Engineer: The target is an HPr-rel-A system PqqD family protein, with this sequence: MRAYLRAPGVRFAQLGSAWVAFSPLSGETHLLNTESVALIETLDLQEPRTPEAAAQMLAADSGFSPEEMSELLRDAWSTLLQAGLIRACGSTACQPA

The starting minibinder is: SEFERMKDLAESFVRANPNLEAERGPNLIRIRKRRGSSLSEEEAIRISFFLFLRAYAALNPNPEEVERARDEFLELFEEIVRELRRRRR

In silico complex, binder last:
């Protein structure tokens, strides 16, 4: 089971229906959709969250079931990880923030 | 969609800049400094912010909204620069 943490130091600014983010981990600047920002906002800096828990949190604020939300977010996790906007905590212990 | 149009514009702006490259995906577009570019990290971040702002401006006819976004971006960039400089040592 894989869990995730928010990446430290990520900064956001909104541009209409999109968001710009800078990640200190990747050193890159990104344009994100609203769904990606909402996903990042479910995560904590210190307490790992599974994709299932994040989907439940997002589903509570929407008209989707947790299963539907998980499907909508399926590809976002790896994309955000590669962009340095979230951090992974896999089956091994998470690294300290 | 507005997000897709902004990605299209940002990608075209990056192609016009020999110091930058973009990696596009369904949920985001990433901008990074090309290997071998003479740009500093801070310069690359600033240029990337302004490319996204240009994309927004191209789609938003309201100059007051664009100016507010620009002012917010300048403040954010200054904060990022201060943090990057602090982290160098």
């Amino acid at each position: 089971m894989r869990a995730y943490l928010r990446a430290p130091g990520v900064r956001f600014a909104q541009l209409g229906s999109a968001w710009v983010a800078f990640s200190p981990l990747s050193g890159e600047t990104h344009l994100l959709n609203t769904e990606s920002v909402a996903l990042i906002e479910t995560l904590d800096l210190q307490e790992p969250r599974t994709p299932e828990a994040a989907a439940q949190m997002l589903a509570a604020d929407s008209g989707f079931s947790p299963e539907e939300m998980s499907e909508l977010l399926r590809d976002a996790w790896s994309t955000l990880l590669q962009a340095g906007l979230i951090r992974a905590c896999g089956s091994t212990a998470c690294q300290p923030a | 969609s507005e997000f897709e149009r902004m990605k299209d514009l940002a990608e075209s702006f990056v192609r016009a800049n020999p110091n930058l490259e973009a990696e596009r995906g369904p949920n985001l577009i990433r901008i990074r400094k090309r290997r071998g570019s003479s740009l500093s990290e801070e310069e690359a971040i600033r240029i990337s912010f302004f490319l996204f702002l240009r994309a927004y401006a191209a789609l938003n006819p309201n100059p007051e909204e664009v100016e507010r976004a620009r002012d917010e971006f300048l403040e954010l960039f200054e904060e990022i620069v201060r943090e990057l400089r602090r982290r160098r040592r």

Analyst: Every structure and binding effect here is a computer prediction, not a measurement.

Engineer: What does the first round, Phe3Gln/Glu72Asp, do to the binder?

Analyst: Phe3, in helix 1, rests against target Leu31, Leu32 and Asn33, while Glu72, in helix 3, touches target Ala13. Computed binding goes down sharply, so the starting design remains the parent. Gln3 turns to target Ser17 and the Thr34 backbone, and Asp72 makes no lasting contact. Uncovering the target's leucines is a plausible cost, though the two edits can't be separated.

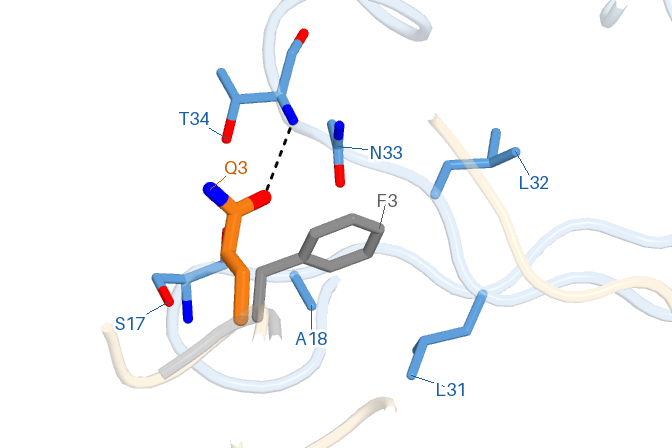
Phe3Gln near target Ser17, Leu31, Leu32 and Asn33, with the old side chain gray, the new one orange and target residues blue. In every panel, a dashed line is a polar contact in that particular model; the text follows the consensus of the predictions, so the two can differ.

Engineer: What about Glu2Gln/Glu79Asp?

Analyst: Glu2, in helix 1, hydrogen-bonds to target Ser17, and Glu79, in helix 3, forms a salt bridge with target Arg11. Computed binding holds about level, and the parent stays. Gln2 keeps the hydrogen bonds, which need no charge. The shorter Asp79 loses the bridge, apparently at little cost.

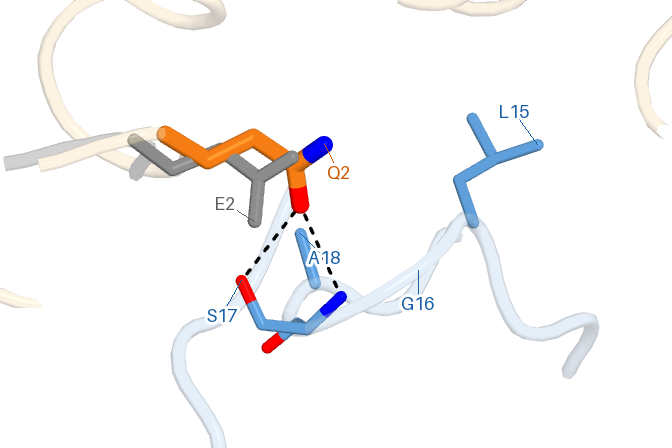
Glu2Gln beside target Gly16, Ser17 and Ala18.

Engineer: And Phe49Leu/Glu83Asp?

Analyst: Phe49, in helix 2, lies against target Val20, Phe22 and Thr29; Glu83, in helix 3, has no stable partner on the target. The pair is predicted to strengthen binding, and both edits enter the parent. Leu49 touches only Thr29, while Asp83 gains a salt bridge to target Arg11. The gain could come from that bridge, an easier fit for the smaller leucine, or both.

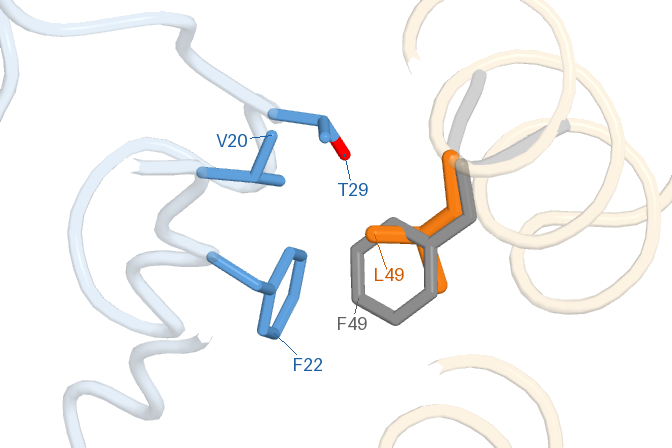
Phe49Leu with target Val20, Phe22 and Thr29.

Engineer: How does Ile45Lys/Glu79Asp fare?

Analyst: Ile45, in helix 2, sits against target Phe22, and Glu79 pairs with target Arg11. Computed binding goes down, so neither edit is kept. Lys45 hydrogen-bonds to the backbone of target Ser26, Asp79 only grazes Arg11, and binder Leu84 also leaves Phe22. Since Asp79 was tolerated earlier, lost hydrophobic cover on Phe22 is the likelier cause.

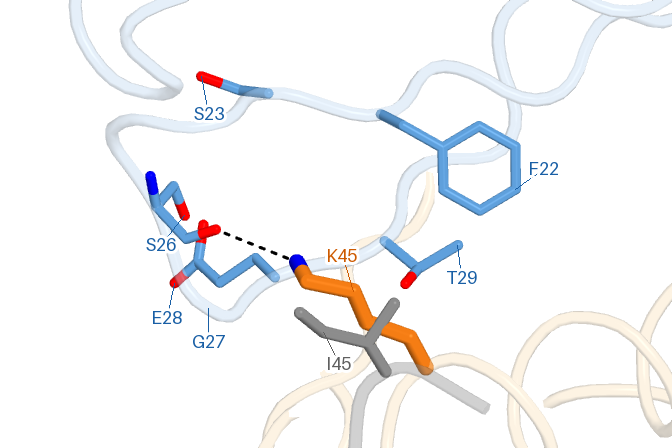
Ile45Lys near target Phe22, Ser26 and Thr29.

Engineer: What happens with Asn27Phe/Leu49Met?

Analyst: Asn27, in a binder loop, contacts target Asn33 through both backbone and side chain; Leu49 touches target Thr29. Predicted binding hardly moves, and the parent stands. Phe27 keeps the backbone bond and reaches Asp75 and Ala76 on a target helix, while Met49 scarcely meets Thr29. Gains and losses may cancel.

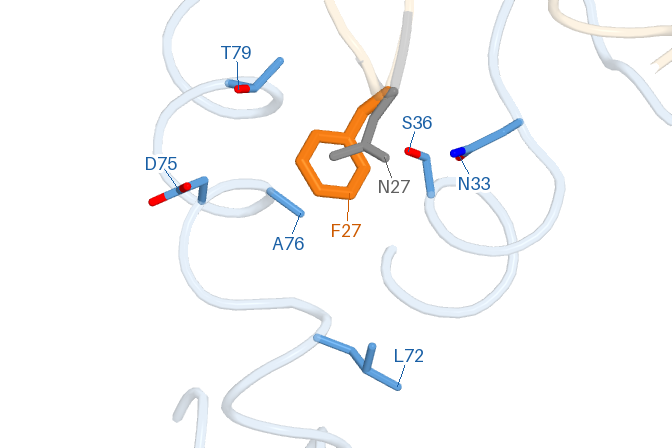
Asn27Phe with target Asn33, Asp75 and Ala76.

Engineer: And Gly25Asn by itself?

Analyst: This loop glycine has no persistent contact with the target. Computed binding is essentially unchanged, so the edit is dropped. Asn25 touches target Thr79, but a small polar group there seems to add little.

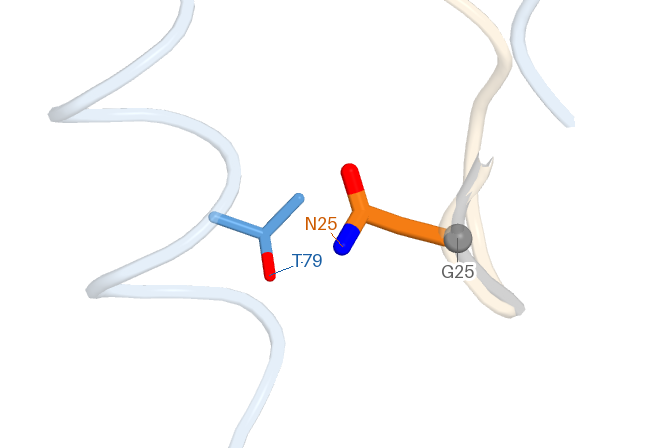
Gly25Asn beside target Thr79.

Engineer: What does Phe13Ala do?

Analyst: Phe13, in helix 1, doesn't engage the target. The edit leaves predicted binding about the same and isn't kept. Ala13 makes no contact either, as expected for a position outside the interface.

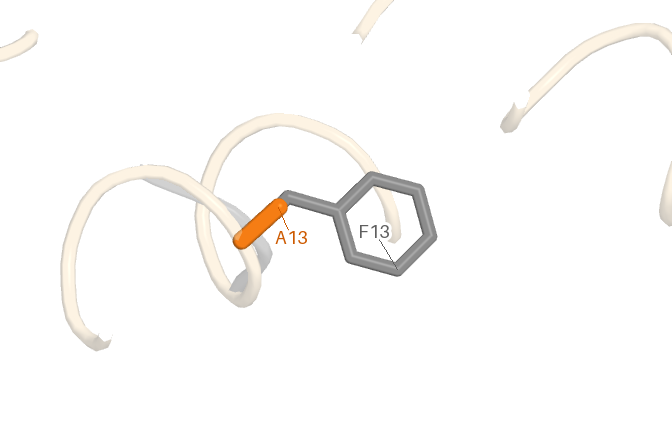
Phe13Ala, with no target residue close enough to draw.

Engineer: How about Arg30Phe/Phe52Tyr?

Analyst: Arg30, in strand 2, forms a salt bridge with target Glu28, touches the target's His30 and Ala83, and hydrogen-bonds to its Gln82 backbone. Phe52, in helix 2, covers target Val20, Thr29, His30 and Leu31. Together the edits are predicted to weaken binding, and the parent stays. Phe30 still packs but gives up the bridge and hydrogen bond. Tyr52 keeps its neighbors and adds hydrogen bonds to target Thr29 and His30. The lost charge pair may be responsible, or burying a hydroxyl may cost more than its bonds repay.

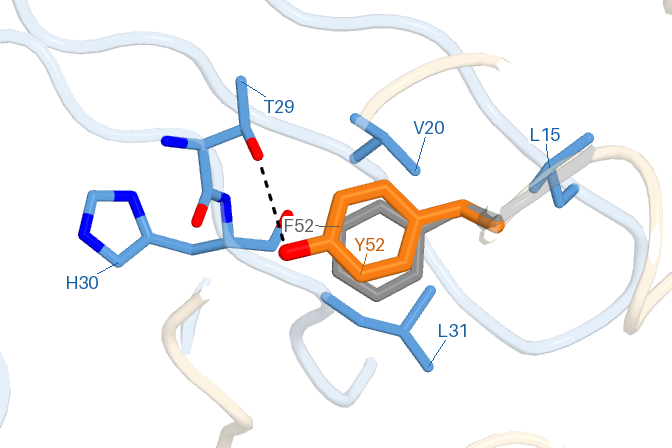
Phe52Tyr among target Val20, Thr29, His30 and Leu31.

Engineer: And Arg87Ala?

Analyst: Arg87, in helix 3, just brushes target Pro24. Computed binding stays level, and the parent is unchanged. Ala87 doesn't reach the target, suggesting that this edge contact matters little.

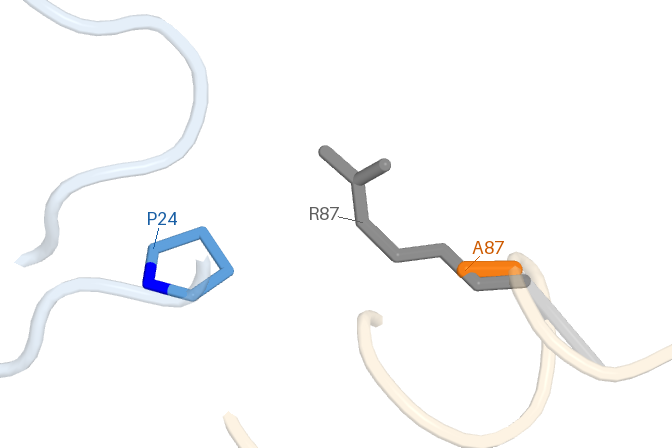
Arg87Ala near target Pro24.

Engineer: What comes of Leu76Pro/Ile80Leu?

Analyst: Both sit in helix 3 against target Arg11, and Ile80 also meets target Phe22. Computed binding goes down, and the pair is discarded. Leu80 keeps both partners, but Pro76 only skims the target, while binder Phe77 comes against target Arg11, Phe12 and Ala13. Proline lacks the backbone hydrogen a helix uses, so distortion is a likely cause, though Leu80 may contribute.

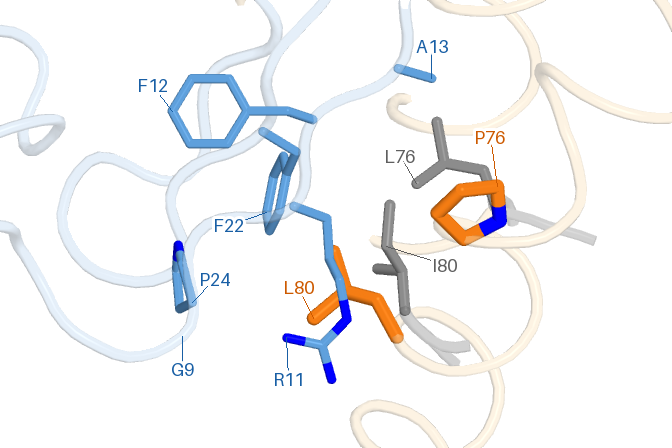
Leu76Pro/Ile80Leu with target Arg11, Phe12, Ala13 and Phe22.

Engineer: What about Asn27Trp?

Analyst: In the parent, this loop asparagine contacts only target Asn33. Computed binding goes up, and Trp27 joins the parent. It retains the backbone bond to Asn33, adds a backbone hydrogen bond to target Ser36, and lies across target Glu35, Leu72, Leu73, Ala76 and Thr79. The broad indole probably fills a largely hydrophobic patch on the target's helices, reaching leucines that phenylalanine missed.

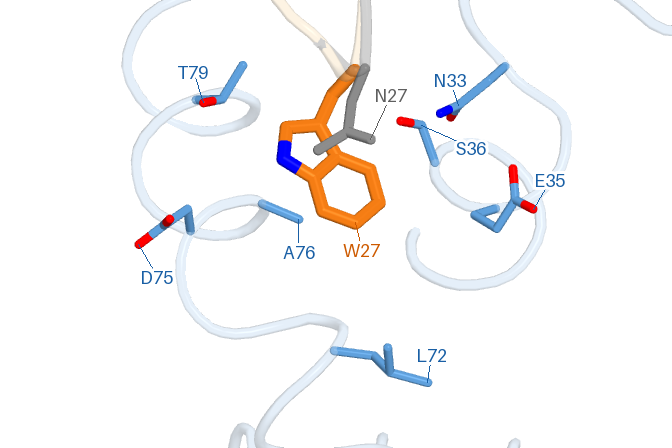
Asn27Trp with target Asn33, Ser36, Leu72, Ala76 and Thr79.

Engineer: How does Leu28Ile/Ile31Asn turn out?

Analyst: Both are in strand 2. Leu28 touches target His30, Leu32 and Thr79, and Ile31 pairs backbone to backbone with target Thr29. The edits are predicted to weaken binding greatly and aren't kept. No reliable bound arrangement emerges, so contacts can't explain it. Asparagine may destabilize the strand, or isoleucine's branching may fit poorly.

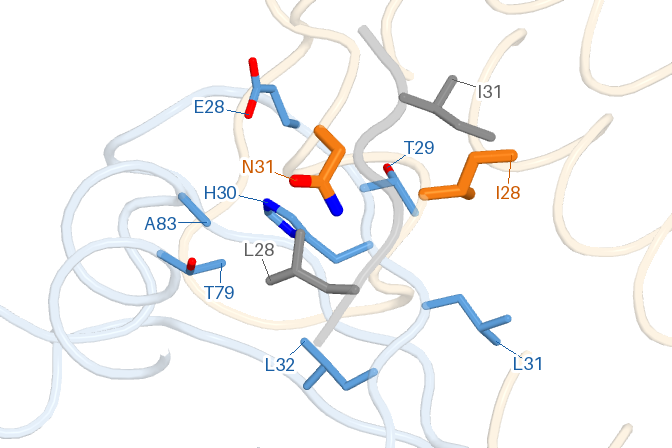
Leu28Ile/Ile31Asn laid onto the parent's pose, near target Thr29, His30, Leu32 and Thr79.

Engineer: And Phe3Val/Arg30Lys?

Analyst: Phe3 covers target Leu31, Leu32 and Asn33; Arg30 engages target Glu28, His30, Gln82 and Ala83. There is little change in computed binding, so the parent remains. Val3 touches target Ala18 and Asn33, and Lys30 keeps the Glu28 bridge and the His30 contact. Positive charge may be the essential feature at binder position 30. Valine also leaves the target's leucines, so uncovering them can't alone explain the first round; glutamine's polarity or Asp72 may matter more.

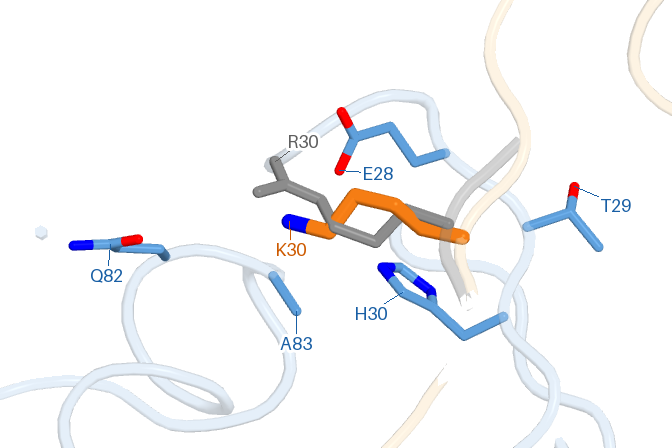
Arg30Lys beside target Glu28, His30, Gln82 and Ala83.

Engineer: What does Glu79Asp do alone?

Analyst: Glu79 lies along target Arg11 and pairs with its charge. Predicted binding is steady, and the parent keeps glutamate. This time Asp79 holds the salt bridge. Either acid seems acceptable, which points further toward Lys45 as the problem in Ile45Lys/Glu79Asp.

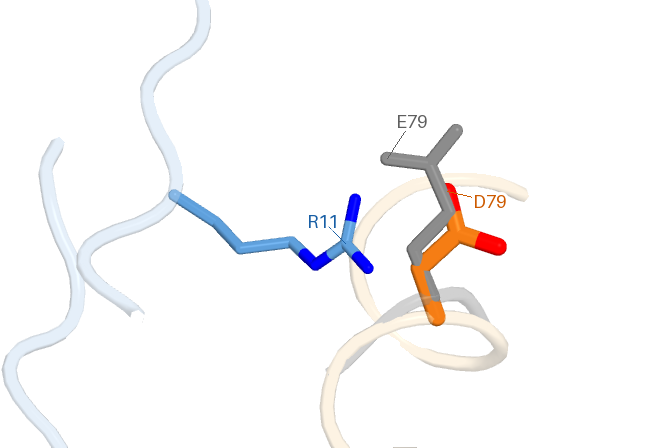
Glu79Asp with target Arg11.

Engineer: What about Arg32Met/Glu79Asn?

Analyst: Arg32, in strand 2, forms a salt bridge with target Glu28, as Glu79 does with target Arg11. Computed binding goes down steeply, and the parent stays. The variant can't be placed on the target with confidence. Neutralizing both side chains plausibly removes attraction at separate sites, but each edit's share is unknown.

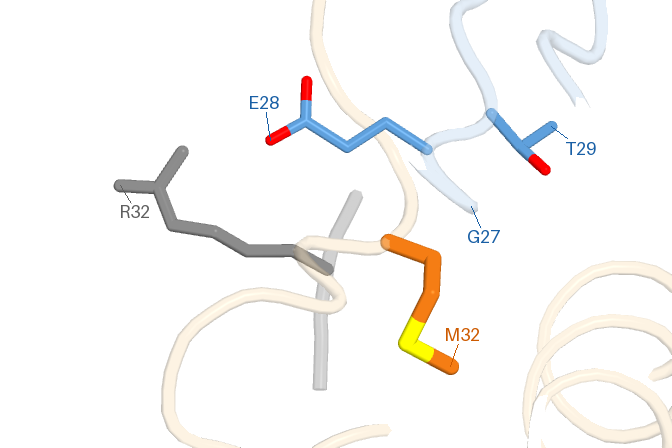
Arg32Met near target Gly27, Glu28 and Thr29.

Engineer: And Ile29Asp/Phe52Tyr?

Analyst: Ile29, in strand 2, pairs with the backbone of target Leu31 and rests against that residue; Phe52 covers the same leucine and target Val20, Thr29 and His30. This round is predicted to weaken binding severely, so it is set aside, and it yields no trustworthy complex to inspect. Tyr52 accompanied a milder loss before, so a charge beside Leu31 is the stronger suspect, though it isn't isolated.

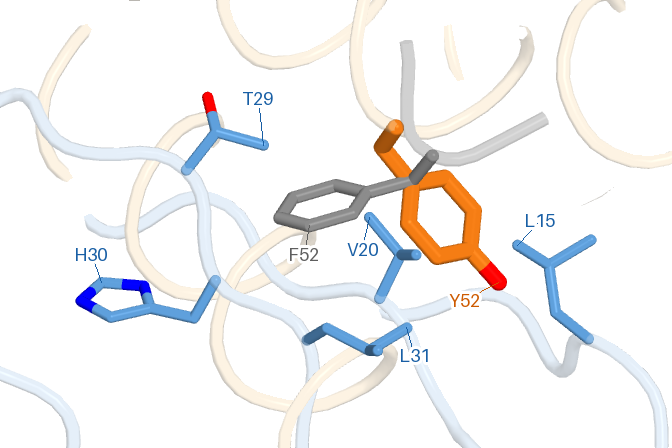
Phe52Tyr laid onto the parent's pose, with target Val20, Thr29, His30 and Leu31.

Engineer: How does Arg32Phe fare?

Analyst: Arg32 both leans on target Glu28 and complements its charge. Computed binding goes down, and the arginine stays. Phe32 still touches Glu28 but can't form the bridge. Binder Trp27 also loses its bond to target Ser36, and binder Arg30 lets go of target Gln82 and Ala83. Bulk apparently can't replace positive charge here.

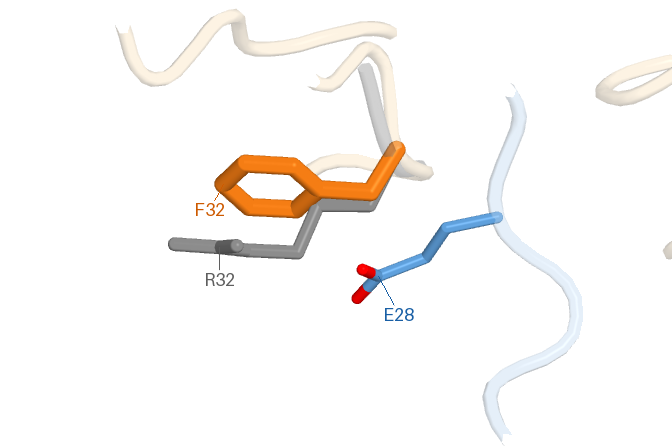
Arg32Phe beside target Glu28.

Engineer: Which design is best overall?

Analyst: The one carrying Asn27Trp/Phe49Leu/Glu83Asp, whose computed binding is far above the start's, with a confidently predicted interface. Its sequence is: SEFERMKDLAESFVRANPNLEAERGPWLIRIRKRRGSSLSEEEAIRISLFLFLRAYAALNPNPEEVERARDEFLELFEEIVRDLRRRRR

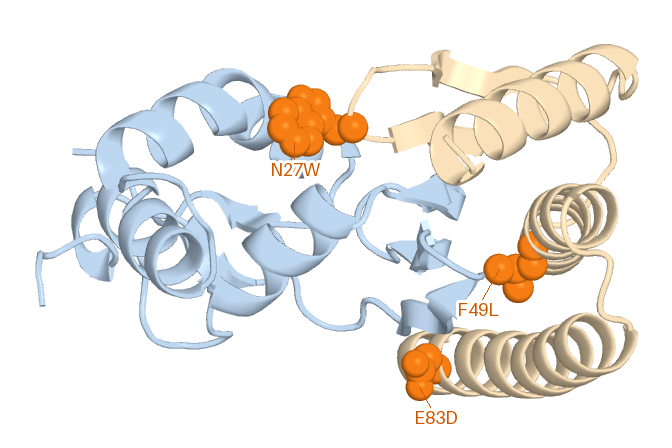
The final complex, with the target pale blue, the binder pale orange and the side chains of Asn27Trp/Phe49Leu/Glu83Asp as orange spheres.

Engineer: So what does this target want from a binder?

Analyst: The predictions favor a binder strand paired with the backbone of target Thr29 and Leu31, with hydrophobic residues at binder positions 28, 29 and 31. Just before it, tryptophan at 27 reaches the target's helices and gives the only gain traced to a single edit. Positive side chains at 30 and 32 suit target Glu28, and acids at 79 and 83 suit target Arg11. Binder Ile45, Phe52, Phe73, Ile80 and Leu84 supply nonpolar cover around target Val20 and Phe22, while leucine suffices at 49 and valine is tolerated at 3.

They argue against trading away the charge at 32. Less certainly, because those edits come in pairs, they also disfavor polar or charged residues at 3, 29, 31 and 45, phenylalanine at 30, tyrosine at 52 and proline within helix 3.